Fitting an antibody to a Pandoraea bacteriophage protein

The surface this antibody covers runs across several helices and loops of a bacteriophage protein from Pandoraea, mixing greasy side chains with charged and polar ones. The binder is an Fv, made of heavy (HC) and light (LC) variable domains. All the structures here, and all the outcomes judged from their interfaces, are computed predictions rather than measurements.

Target: MQQQNDQQAQASKGIARLNLDFSTPVKVFIPQSVINACSTYREAVRLAWEKRAHKGMTQSLLASLCDLYAPHVSDYLAKDGDDSKGNRRRELPAEKIDDFERVVGNRAVSQYLMRKAELTIMEEVIAARAA

Starting design: VH: EVQLQQSGPELVQPGASVKISCKTSGYSFIFGRMHWVKQSHGKSLEWIGGIKTSDGKPSYKQSFKDKATLTVDKSSSTAYMELNSLTSEDSAVYYCATLMFAYWGQGTLVTVSA VL: DILLTQSPAILSVSPGERVSFSCRASQSVEEGIHWFQQRINGSPRLLIEYATNRLSGIPSRFSGSGSGTDFTLTINSVESEDIADYYCQQVYDEPYTFGSGTKLEIK

Structure prediction before any mutation:
């Protein structure tokens, strides 16, 4: 009847050591001058990772928290957009940006995309009213 | 300390339904997926499905699509699996697991009486 | 569905010996293989994630290797506490599938 409790034998990804609490919205914004230095989406993703709130976070833990395939995370964070054979490396999927930013603790990727589009949410509202 | 605590053993009759709970602690429940795994008599392990805990969107192995229903309650940090229309083939130990199978519950024995 | 074939079904070794567990996938899963230990009446315990990465708290005698379709879990010096069933799992593509397991016995 009683199942053996084997939790003490379970391996760890170190999540308890990091004391992570992701319950609040991320409102940490990277200075615009730093965002403006990003020339590519890949550079913005790398910047978000480099500025992560918890420096002890590993790529494997990031992948688990973001529901990403861990071997692909190394592609997302690589400096070069092409591998050694000239093939285009995988990039962070758009549908995962919010999860990624919540885990790393900043909005650098979203900020890059809004700069690239030269729009803010206020400009969208103003444009809708003028139409 | 990350812990997944499952509800206790179930002894049920054929045709009934059972709902197994998996309560989490020690990490933020809204990140990642909760997975469910069946271990049949004779030690086979079989992935049933997973549910993204932030939005409650499930995915299922095709063979479990009409058998299992996965849900979450974010306010209690608890995931649920309901098994319907039980038969003797459903008698097994059921596990929850999270963070890509790094952490597992203790298992819930479901016995469907003949 | 990606089939995982584990061999052999049973390994019987003496303490201190080196043992290897084989897992073969029916198609490439890249590095997407997890290895688990399950002691009698226990839950699965993740030892190695993504073919080669040992989790924190797992003894260094455990190691994993391989990519693509052929994967190996190795215990370089078996201890009596290692008596268990060992499973591979692919985490490359849903549905995530498991091998049938290899039972490790200590002679």
């Amino acid at each position: 009847m009683q199942q053996q409790n084997d939790q003490q034998a379970q391996a760890s990804k170190g999540i308890a050591r990091l004391n992570l609490d992701f319950s609040t919205p991320v409102k940490v914004f990277i200075p615009q001058s730093v965002i403006n230095a990003c020339s590519t989406y890949r550079e913005a993703v790398r910047l978000a990772w480099e500025k992560r709130a918890h420096k002890g976070m590993t790529q494997s833990l990031l992948a688990s928290l973001c529901d990403l395939y861990a071997p692909h995370v190394s592609d997302y964070l690589a400096k070069d957009g092409d591998d050694s054979k000239g093939n285009r490396r995988r990039e962070l999927p758009a549908e995962k940006i919010d999860d990624f930013e919540r885990v790393v603790g900043n909005r650098a990727v979203s900020q890059y995309l809004m700069r690239k589009a030269e729009l803010t949410i206020m400009e969208e509202v103003i444009a809708a009213r003028a139409a | 300390e990350v812990q997944l605590q499952q509800s206790g053993p179930e002894l049920v009759q054929p045709g009934a339904s059972v709902k197994i709970s998996c309560k989490t602690s020690g990490y933020s429940f809204i990140f990642g997926r909760m997975h469910w795994v069946k271990q049949s008599h004779g030690k086979s392990l079989e992935w049933i499905g997973g549910i993204k805990t932030s939005d409650g969107k499930p995915s299922y192995k095709q063979s479990f699509k009409d058998k299992a229903t996965l849900t979450v309650d974010k306010s209690s940090s608890t995931a649920y699996m309901e098994l319907n229309s039980l038969t003797s083939e459903d008698s097994a130990v059921y596990y929850c697991a999270t963070l890509m199978f790094a952490y597992w519950g203790q298992g819930t024995l479901v016995t469907v009486s003949a | 569905d990606i089939l995982l074939t584990q061999s052999p079904a049973i390994l019987s070794v003496s303490p201190g010996e080196r043992v290897s567990f084989s897992c073969r996938a029916s198609q490439s899963v890249e590095e997407g293989i997890h290895w688990f230990q399950q002691r009698i009446n226990g839950s699965p315990r993740l030892l190695i994630e993504y073919a080669t990465n040992r989790l924190s708290g797992i003894p260094s005698r455990f190691s994993g290797s391989g990519s693509g379709t052929d994967f190996t879990l190795t215990i370089n010096s078996v201890e009596s506490e290692d008596i268990a069933d060992y499973y591979c799992q692919q985490v490359y593509d849903e549905p995530y599938t498991f091998g049938s397991g290899t039972k490790l016995e200590i002679k």

Numbering is sequential along each chain. Binder residues carry HC or LC, and residues without a chain label are the target's. Each variant is built on the running best and compared with it.

Scoring HC M100K suggests better binding to the target. In CDR-H3, the methionine only grazes S64, whereas the lysine lies against D67 and forms a salt bridge with it. Giving that acid another positive partner probably helps. The like-charge pairing of HC K52 with K96 also disappears, and this variant becomes the running best.

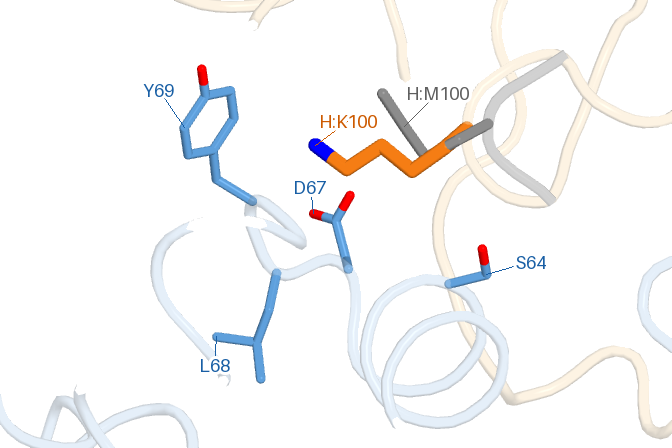
HC M100K near target S64, D67 and Y69, with the old side chain gray, the new one orange and target residues blue. Here and below, any dashes link polar atoms that lie close in one sampled model; the discussion ignores those that don't recur across predictions.

With HC I30Y + HC F31Y + LC V29W, the binder is predicted to bind far more weakly. HC F31 had nestled among F22, L65, R102 and V103, the backbone of LC V29 had hydrogen-bonded to Y69, and HC I30 had no steady contact. The variant has no reliable pose. Three larger side chains may crowd the interface, but none can be singled out.

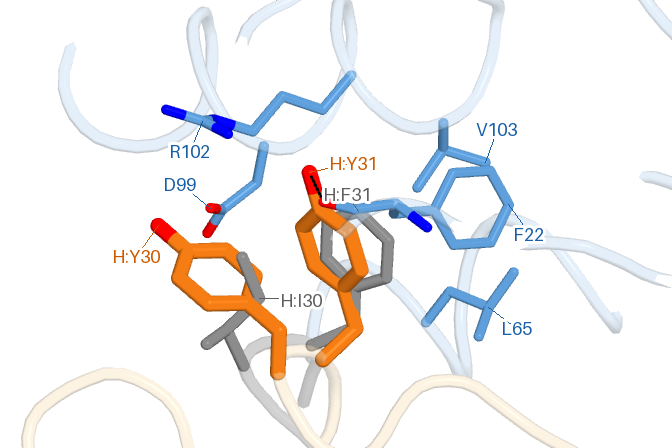
HC F31Y + HC I30Y with target F22, L65, R102 and V103.

The LC E30Y + LC Y50R variant looks like a much worse binder in the prediction. It removes the acid that pairs with R90 and the CDR-L2 ring that rests on Y69, A70 and P71. No dependable placement emerges, and either loss could be responsible.

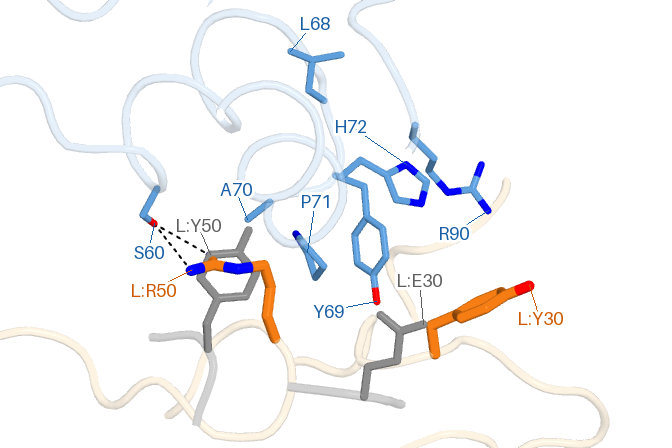
LC Y50R + LC E30Y with target Y69, P71 and R90.

Modelling HC G26A + HC L99N + LC Y50L suggests far poorer binding. HC G26 only brushes I15, but HC L99 sits against S64 and L65, where a polar asparagine may fit poorly. Leucine also lacks the flat face of LC Y50. With the pose uncertain, the effects cannot be separated.

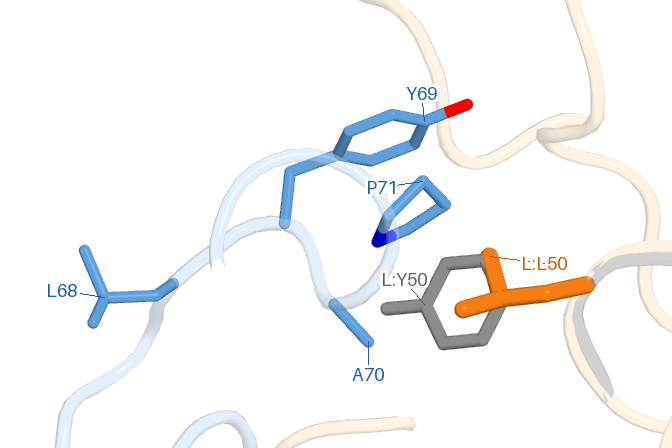
LC Y50L laid onto the earlier design's pose, with target Y69, A70 and P71.

On its own, LC Y50R is predicted to bind much more weakly than the running best. This swap is enough to leave the complex without a trustworthy pose. A flexible, charged arginine seems a poor substitute for a ring lying along Y69, A70 and P71.

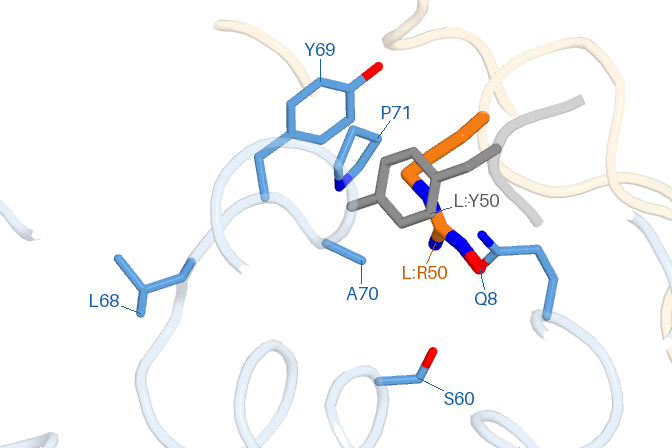
LC Y50R with target Y69, A70 and P71.

The HC F31I + LC Y50D variant is expected to be a worse binder. Isoleucine keeps all of the phenylalanine's partners, while aspartate reaches only P71, giving up Y69 and A70. That points toward the light-chain swap, though it is not isolated, and new packing elsewhere fails to compensate.

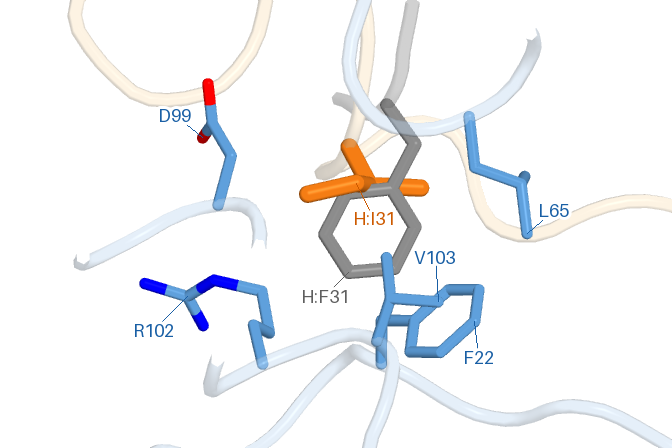
HC F31I with target F22, L65, R102 and V103.

The prediction for HC Y103F + LC Y50H is poorer binding. Without its hydroxyl, the CDR-H3 ring loses its hydrogen bond to the K13 backbone and rests on I15 instead. Histidine keeps the tyrosine's packing partners, but the pose shifts and LC I58 leaves A11. Touching the same residues does not guarantee an equally good fit.

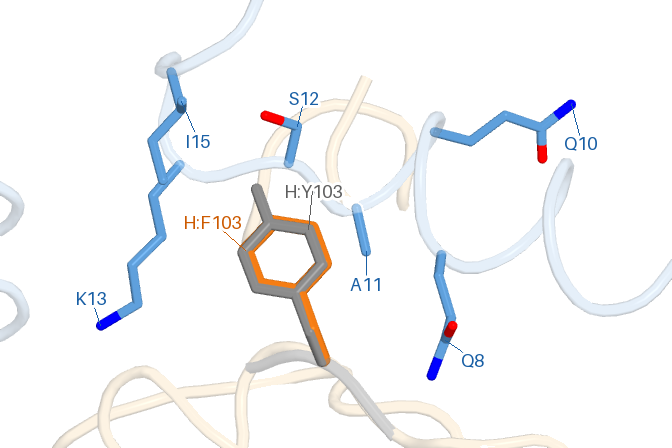
HC Y103F with target K13 and I15.

HC S28M + HC L99Y gives a binder predicted to bind far more weakly. Methionine cannot make the serine's side-chain hydrogen bond to the F22 backbone, and tyrosine may be too bulky for the leucine's place against S64 and L65. Both ideas remain guesses, since no convincing pose forms.

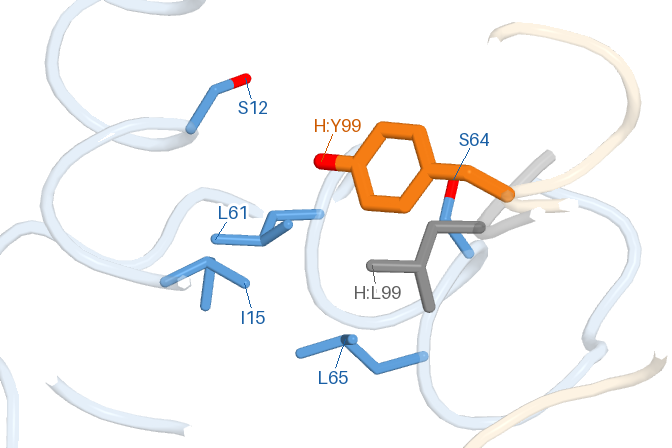
HC L99Y with target I15, S64 and L65.

The HC R33H + LC Y50Q variant comes out as a much worse binder in the model. A shorter, mostly neutral histidine replaces the arginine that forms a salt bridge with D67, and the ring against Y69 and P71 goes too. The placement is unreliable, so the cost of each is unknown.

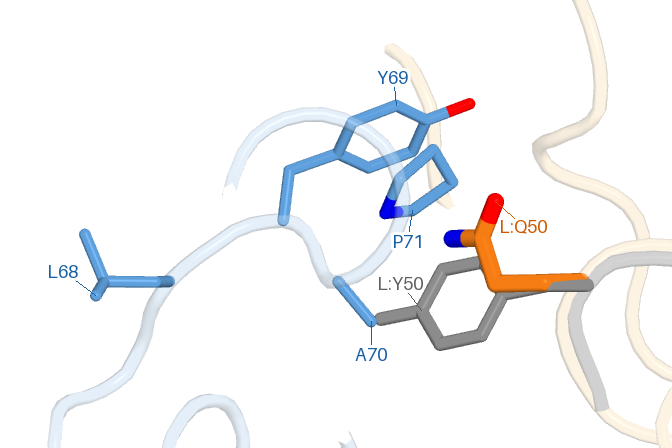
LC Y50Q laid onto the earlier design's pose, with target Y69, A70 and P71.

Scoring HC Y103F + LC V91N suggests essentially unchanged binding. The phenylalanine again trades K13 for I15, and LC position 91 only skims Y69 with either residue. As the pose shifts, contacts with A11 and S12 are lost, while HC K100 gains S64 and the L68 backbone. The hydroxyl of HC Y103 seems dispensable, which casts suspicion on LC Y50H in the earlier pair.

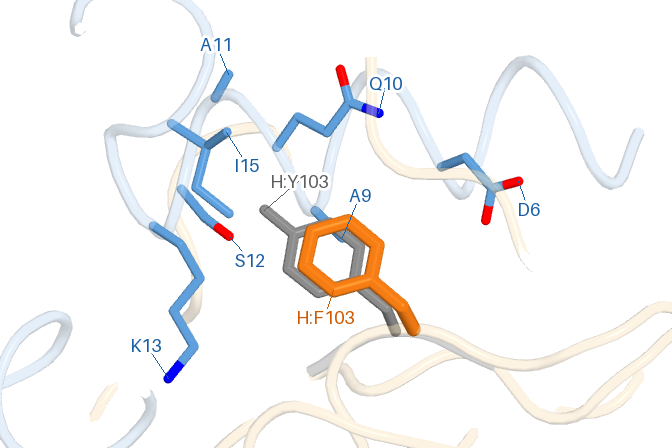
HC Y103F with target A11, S12, K13 and I15.

With HC P58A + HC K100A + LC E31R, predicted binding is about as strong as the running best's. HC position 58 has no steady contact either way. The alanine at HC position 100 gives up the D67 salt bridge, and LC position 31 loses its backbone hydrogen bond to Y69. The contacts do not explain the tie, but it cautions against calling that salt bridge essential. HC K100 stays in the running best.

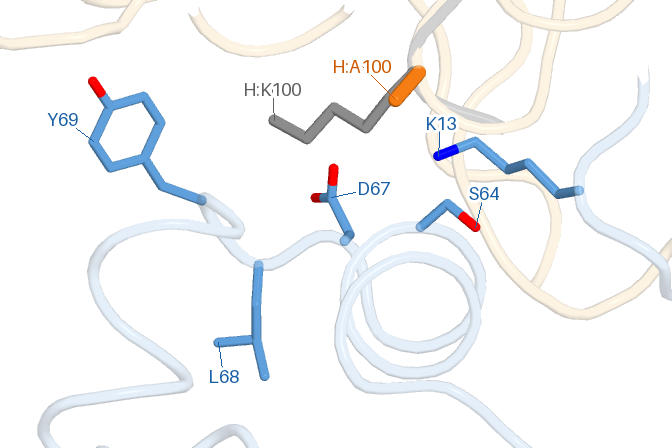
HC K100A with target K13, S64 and D67.

The HC F31V + HC Y103N variant is predicted to be a better binder. Valine lets go of L65 but keeps F22, R102 and V103, while asparagine leaves K13 and just reaches Q10. Meanwhile, HC I30 settles against F22 and S23, and HC S28 hydrogen-bonds to the S23 backbone. Smaller side chains may let CDR-H1 sit closer. Both swaps carry forward.

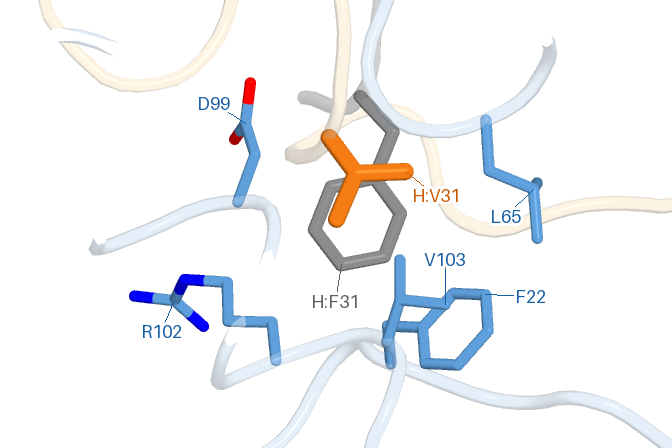
HC F31V with target F22, L65, R102 and V103.

Modelling HC K52R + HC A102M + LC Y92K suggests better binding. In CDR-H2, the arginine exchanges a salt bridge with D99 for a hydrogen bond to the E95 backbone. The longer methionine packs on A11 where alanine had met K13, and the lysine in CDR-L3 still leans on Y69. Contacts with Q8, Q10 and S23 are lost elsewhere, so the source of the gain is unclear. All three join the running best.

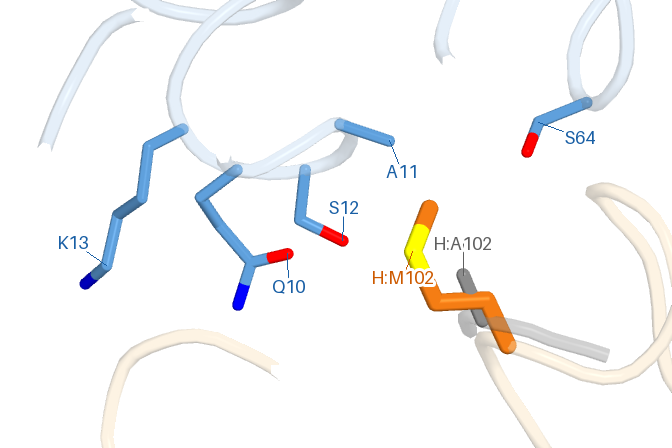
HC A102M with target A11 and K13.

The HC Y27L + HC S28L binder is expected to bind more strongly than the running best. The tyrosine had only grazed I15 and L65, whereas HC L27 lies against D21 and makes a backbone-to-backbone hydrogen bond with F22. HC L28 gives up the serine's hydrogen bond to F22 and tucks among I15, L20, F22 and L65. Covering that greasy cluster plausibly drives the gain, though the swaps come as a pair. Both are kept.

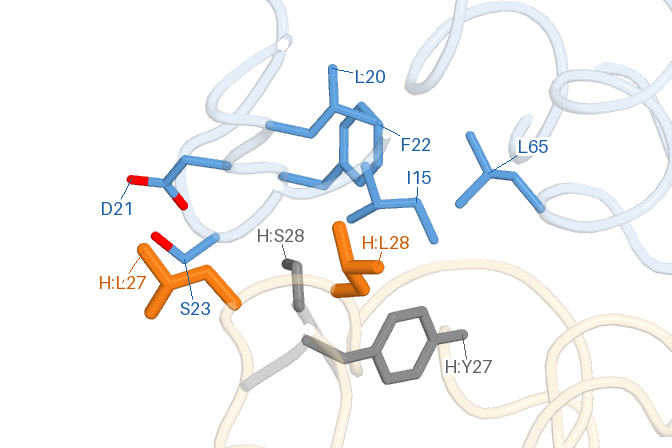
HC S28L + HC Y27L with target I15, L20, D21, F22 and L65.

The HC I30T + HC L99I variant looks like a worse binder in the prediction. Threonine replaces packing on F22 with a hydrogen bond to its backbone, while isoleucine keeps S64 and L65 and adds I15. Elsewhere, HC L28 loses L20, and hydrogen bonds to Q10 and H72 vanish. The new contacts apparently do not repay those losses.

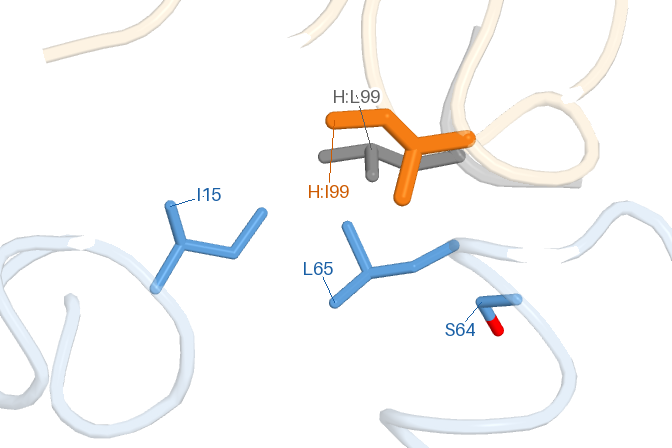
HC L99I with target I15, S64 and L65.

The best design overall is therefore the one completed by HC Y27L + HC S28L, which also carries HC F31V + HC K52R + HC M100K + HC A102M + HC Y103N + LC Y92K. Its modelled interface is confident, and it is predicted to bind far better than the starting design.

Final design: VH: EVQLQQSGPELVQPGASVKISCKTSGLLFIVGRMHWVKQSHGKSLEWIGGIRTSDGKPSYKQSFKDKATLTVDKSSSTAYMELNSLTSEDSAVYYCATLKFMNWGQGTLVTVSA VL: DILLTQSPAILSVSPGERVSFSCRASQSVEEGIHWFQQRINGSPRLLIEYATNRLSGIPSRFSGSGSGTDFTLTINSVESEDIADYYCQQVKDEPYTFGSGTKLEIK

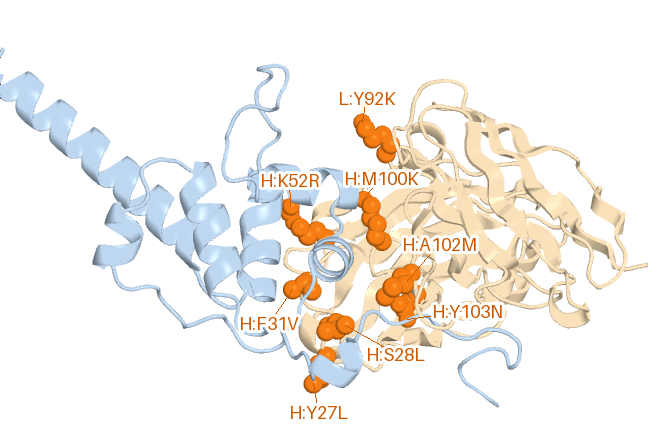
The whole final complex, with the target pale blue, the binder pale orange and side chains that differ from the start as orange spheres.

For this target, the predictions favor modest aliphatic side chains over the patch formed by I15, L20, F22, L65 and V103: leucines at HC 27, 28 and 99, isoleucine at HC 30 and valine at HC 31. They favor positive charge near D67 from HC R33 and, less decisively, HC K100. The best design also retains LC E30 against R90, LC E49 against K13, and CDR-L1 backbone hydrogen bonds to Y69, though none is tested alone.

The clearest preference is for tyrosine at LC 50, lying along Y69, A70 and P71. Every variant replacing it fares worse, though only arginine is tried in isolation. HC 103 and LC 92 are more forgiving and can do without their rings. The predictions argue against replacing LC Y50 and, more tentatively, against disturbing HC L99 or putting tyrosines at HC 30 and 31.